Biochemist: The surface this minibinder covers is a stretch of β-strands and neighbouring loops on Cas2, a CRISPR-associated endoribonuclease from Desulfovibrionaceae.

The target is: MFMSKITRHLIAYDISCDKERYKVSKILEGFGFRVQESVFECDLTTQLKGRLIAKLEHLQIETGFVSIYPLGSHKPKDIGNAPPRINENYSFVI

The starting binder is: MSEAAKRELDRIVIRIMRLAGQASQPDSEFFYSKLGLQGLAEAGGDPEAIADRVERELLDLVSGDSEAMRREARRIAREFREVLRREA

Structural biologist: Every structure and binding effect we discuss is a prediction, not an experimental finding.

Biochemist: Take Q22E/S24P/M69F. Binder Q22 hydrogen-bonds to the backbone of target I86, M69 rests against that residue, and S24 has no steady contact. Is predicted binding tighter or looser?

Structural biologist: Far looser than the start, by prediction. The variant has no reliable placement, so contacts cannot tell us which change is responsible.

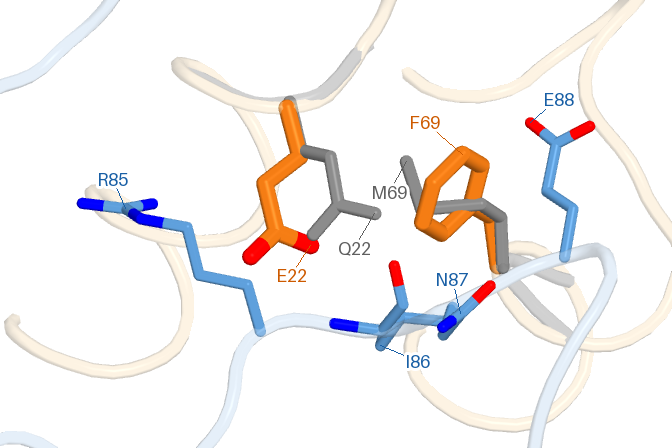
Q22E and M69F are overlaid on the earlier pose near target I86 and N87, with old side chains gray, new ones orange and target residues blue. Here and below, any dashes link polar atoms that lie close in one sampled model; only those that persist from model to model count as bonds in the text.

Biochemist: Could I14R/L19S/S66P boost modelled binding? Binder I14 lies against target F65, L19 grazes target I86, and S66 meets target E88.

Structural biologist: No, predicted binding falls sharply, leaving no dependable arrangement. Putting a charge into a hydrophobic contact may hurt, but I14R is not tested alone.

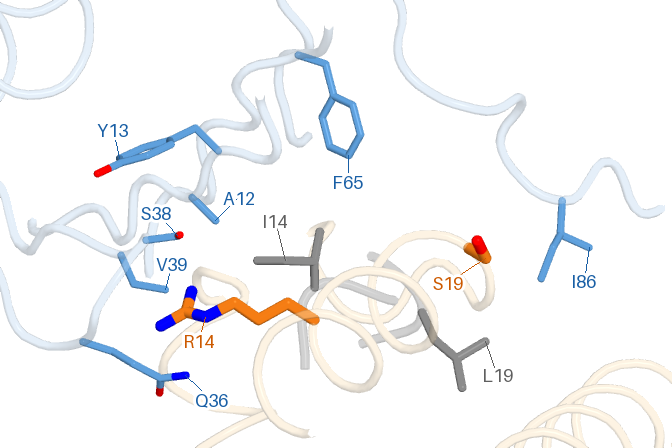
I14R and L19S are overlaid on the earlier pose near target F65 and I86.

Biochemist: Does R18Y/L19I/E72Y weaken the computed interaction? Binder R18 forms a salt bridge with target D78 and hydrogen bonds to target S67 and P83. Binder L19 and E72 border target I86.

Structural biologist: Yes, greatly in the model, and the docking becomes uncertain. Tyrosine cannot reproduce arginine's charged network, which plausibly contributes.

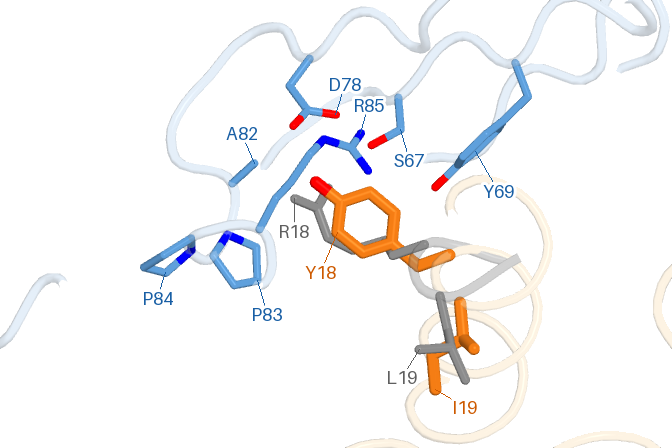
R18Y and L19I are overlaid on the earlier pose near target S67, D78 and P83.

Biochemist: With Y32F/L35F/G36A, would the modelled complex be more or less stable? In binder helix 2, Y32 hydrogen-bonds to target E41, L35 contacts target V35 and V39, and G36 skims target Q36.

Structural biologist: Much less stable, as computed, with no clear binding position. The lost hydroxyl or the added bulk could be responsible.

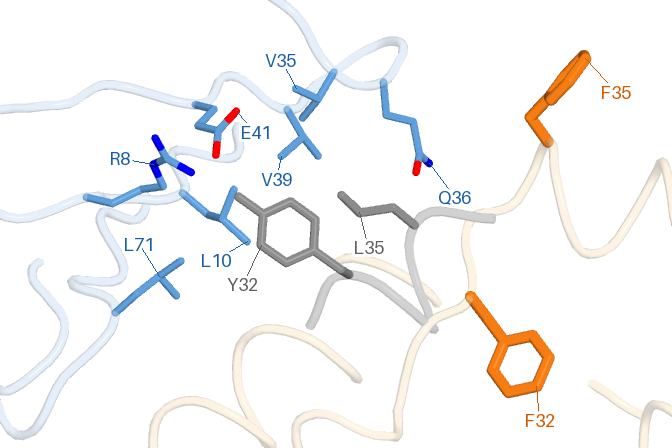
Y32F and L35F are overlaid on the earlier pose near target V35, V39 and E41.

Biochemist: I14P/Q22M/E72N alters binder residues touching target F65, for I14, and target I86, for the others. Is expected binding tighter or looser?

Structural biologist: Predicted binding is far looser, without a trustworthy geometry. Proline may disrupt helix 1, though the changes cannot be separated.

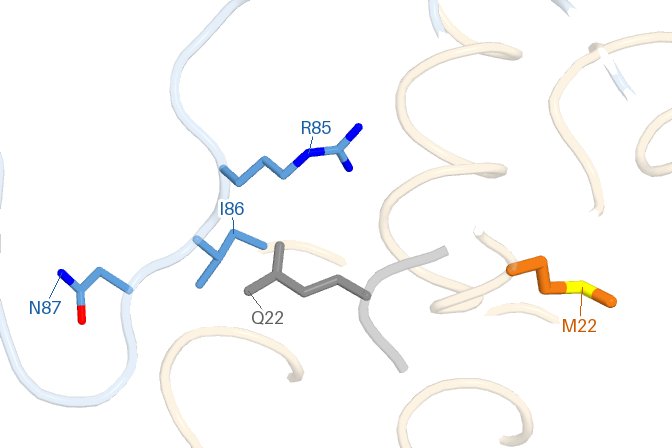
Q22M is overlaid on the earlier pose near target R85, I86 and N87.

Biochemist: Could G21S boost computed binding? That helix 1 glycine only brushes target Y69 and P76.

Structural biologist: Yes, predicted binding improves, making this the running best. Serine settles against target Y69 and hydrogen-bonds to target R85, so a small polar side chain seems to use vacant space. Elsewhere, binder R18 loses a backbone hydrogen bond to target Y69.

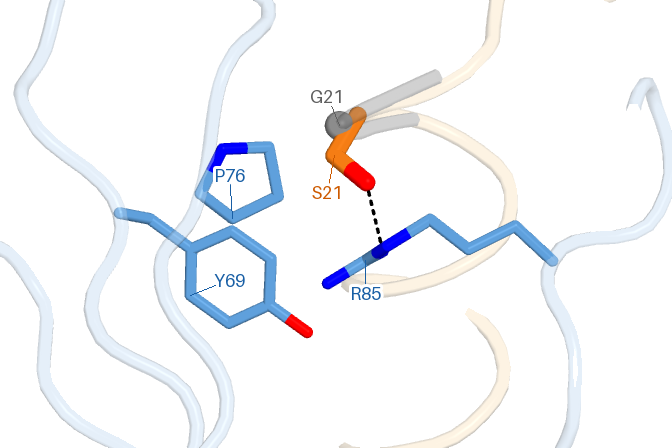
G21S is shown with target Y69, P76 and R85.

Biochemist: Does adding R11S/M17A/R18K weaken the modelled interaction? Binder R11 touches target D14, M17 covers target L10, A12, V39 and Y69, and R18 pairs with target D78.

Structural biologist: Yes, severely in the prediction, with no reliable placement. Lysine keeps the charge but lacks arginine's hydrogen-bonding geometry, and the other changes remove contact surface. Any of these could matter.

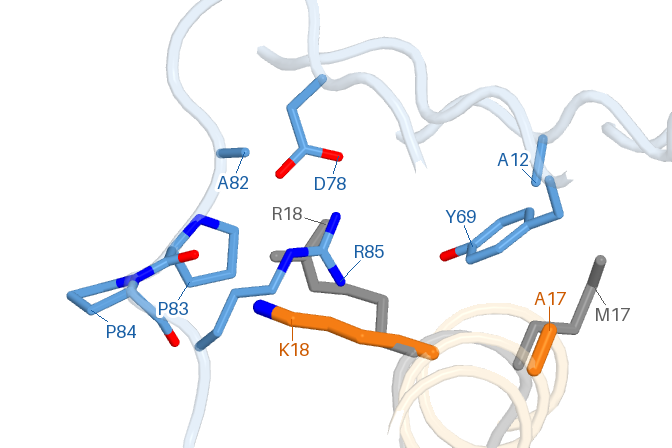
M17A and R18K are overlaid on the earlier pose near target A12, Y69 and D78.

Biochemist: Would V13A/M69F make the predicted complex more or less stable? Binder V13 sits against target Q36, and M69 against target I86.

Structural biologist: Less stable, the model says. Phenylalanine still reaches target I86, while alanine hardly reaches target Q36, suggesting a cost from the shorter side chain.

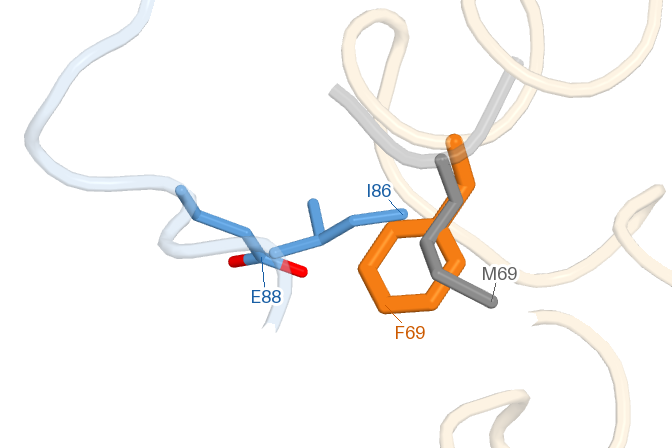
M69F is shown with target I86 and E88.

Biochemist: Is D10N/A20G/M69P predicted to bind more tightly or more loosely? Binder D10 contacts target E37 and S38, A20 has no regular partner, and M69 touches target I86.

Structural biologist: Neither; it is predicted to bind about as well, so the running best stays. Asparagine keeps a hydrogen bond to target S38 and proline still meets target I86, which may explain the tolerance.

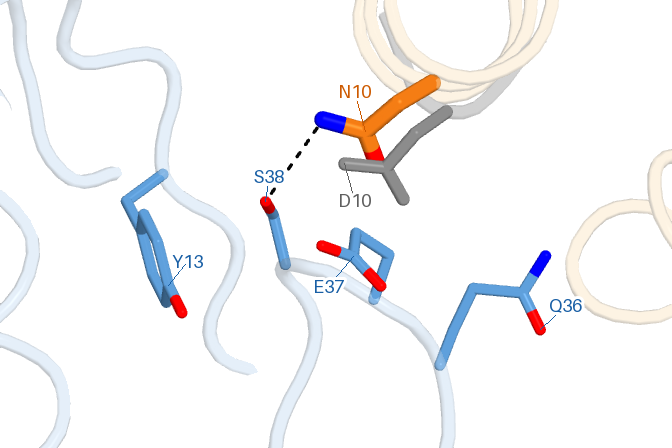
D10N is shown with target E37 and S38.

Biochemist: Could R11W boost predicted binding? This helix 1 arginine lies against target D14.

Structural biologist: No, expected binding drops steeply, and no convincing complex emerges. A bulky, neutral ring probably suits that acidic neighbour much less than a flexible, positive side chain.

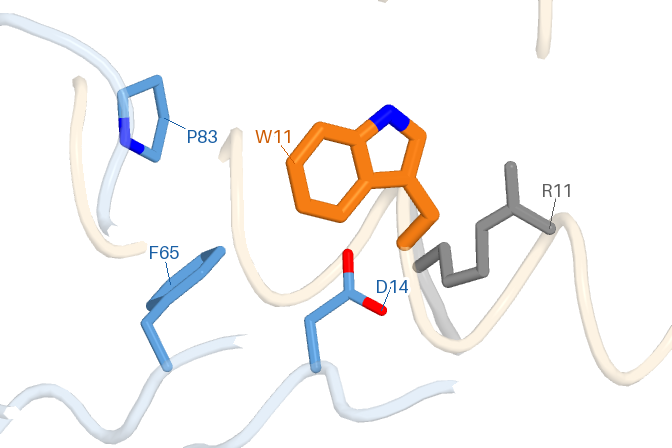
R11W is overlaid on the earlier pose near target D14, F65 and P83.

Biochemist: Is Q22E/D27Y expected to weaken the interaction? Binder Q22 contacts target R85 and I86, while D27 in helix 2 has no lasting contact.

Structural biologist: No, the modelled interaction tightens, and both changes join the running best. Glutamate keeps the hydrogen bond to target I86's backbone and adds bonding to target N87. Tyrosine hydrogen-bonds to the backbone of target P70 and H74. Either grip on the target's loops could help.

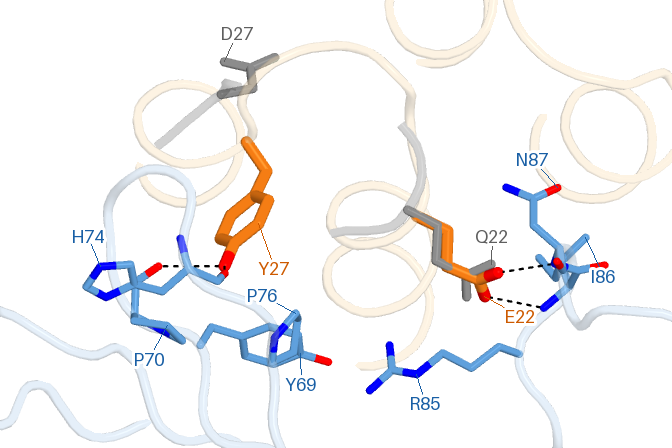
Q22E and D27Y are shown with target P70, H74, I86 and N87.

Biochemist: Would S21P/P26D/F31L leave the computed complex more or less stable? Binder S21 engages target Y69 and R85, loop residue P26 has no steady partner, and F31 rests on target L10 and Y69.

Structural biologist: Far less stable by prediction, with the placement unresolved. Proline removes serine's hydroxyl and may distort the helix, while leucine gives up an aromatic face. Their shares are unknown.

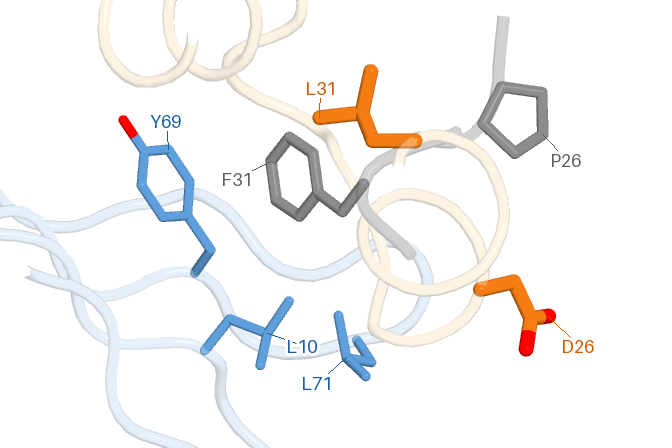
P26D and F31L are overlaid on the earlier pose near target L10, Y69 and L71.

Biochemist: Is D10R/K34I/M69F predicted to be tighter or looser? Binder D10 touches target E37 and hydrogen-bonds to target Q36 and S38. Binder K34 makes no consistent contact, and M69 meets target I86 and N87.

Structural biologist: Far tighter, as modelled, so it becomes the running best. Arginine lies against target E37, isoleucine finds no steady partner, and phenylalanine just grazes target N87. Binder M17 loses some packing, while I14 gains contact with target D14. Replacing a negative charge with a positive one beside target E37 may help, although no salt bridge appears there.

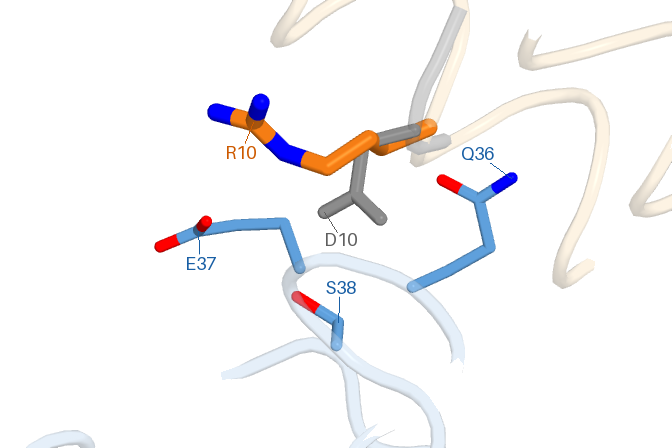
D10R is shown with target Q36, E37 and S38.

Biochemist: Could the reversal F69M boost modelled binding, given that light touch on target N87 from helix 4?

Structural biologist: No, predicted binding stays level, and the running best keeps phenylalanine. Methionine regains target I86, and binder M17 recovers target A12 and V39. The preceding gain therefore probably comes from D10R, K34I or both.

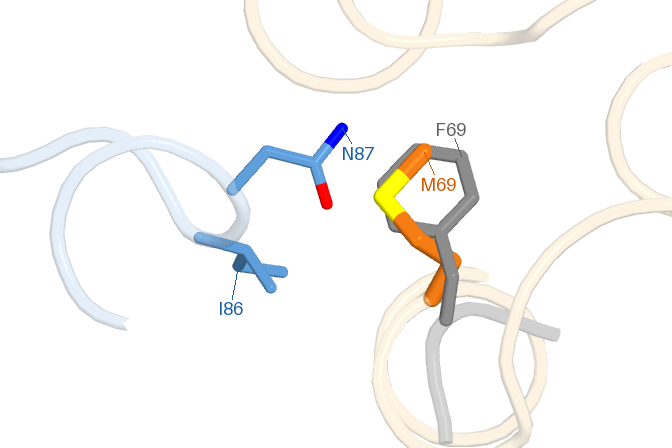
F69M is shown with target I86 and N87.

Biochemist: Is Y32L/F69H predicted to weaken the interaction? Binder Y32 lies on target L10 and L71 and hydrogen-bonds to target E41; binder F69 skims target N87.

Structural biologist: Yes, the computed interaction weakens. Histidine touches target I86 and hydrogen-bonds to target N87, but leucine holds no steady contact. Losing tyrosine's ring and hydroxyl is the likelier cause.

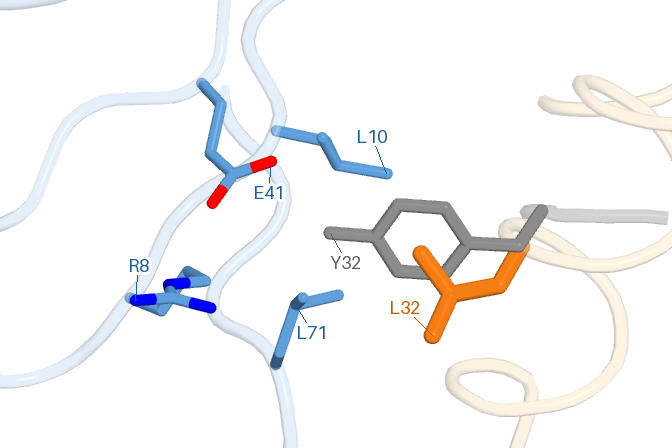
Y32L is shown with target L10, E41 and L71.

Biochemist: With F31I/F69Y, is the modelled complex more or less stable? Binder F31 spans target L10 and Y69, and F69 again borders target N87.

Structural biologist: Much less stable in the prediction. Isoleucine keeps target L10 but loses target Y69, while the new tyrosine hydrogen-bonds to target N87. The lost aromatic packing may outweigh those bonds, though neither change is isolated.

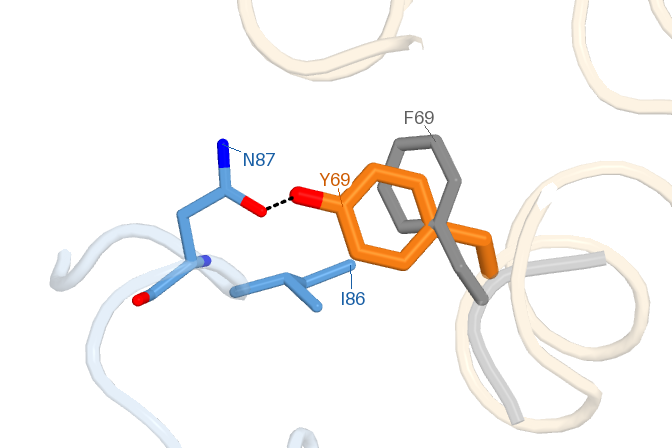
F69Y is shown with target I86 and N87.

Biochemist: Which design is best overall?

Structural biologist: The one carrying D10R/G21S/Q22E/D27Y/K34I/M69F, predicted to bind far better than the start, with a confidently modelled interface.

Its sequence is: MSEAAKRELRRIVIRIMRLASEASQPYSEFFYSILGLQGLAEAGGDPEAIADRVERELLDLVSGDSEAFRREARRIAREFREVLRREA

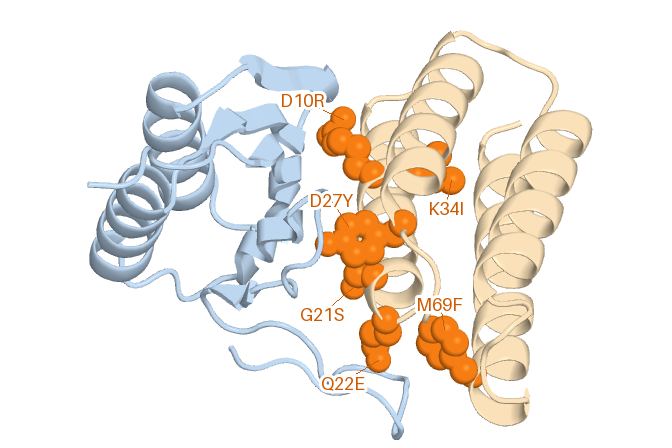
The whole final complex shows the target in pale blue, the binder in pale orange and side chains differing from the start as orange spheres.

Biochemist: What does this target want from a binder?

Structural biologist: On helix 1, the predictions favor arginines facing acidic residues: binder R10 by target E37, R11 by target D14, and R18 by target D78. They also favor hydrophobic I14 against target F65, small polar S21 by target Y69 and R85, and E22 bonding to the backbone of target I86 and N87.

On helix 2, they favor aromatics: binder Y27, F31 and Y32 cover the target patch of L10, Y69 and L71, with the tyrosines adding hydrogen bonds. Among these preferences, only positions 11 and 21 are tested singly; the rest are inferred from contacts and grouped changes.

The predictions argue against tryptophan at binder position 11 and, less directly, against replacing R18, putting proline in helix 1's contact face, or trading the rings at 31 and 32 for aliphatic side chains. Binder position 69 looks tolerant, and extra contacts there bring no evident gain in predicted binding.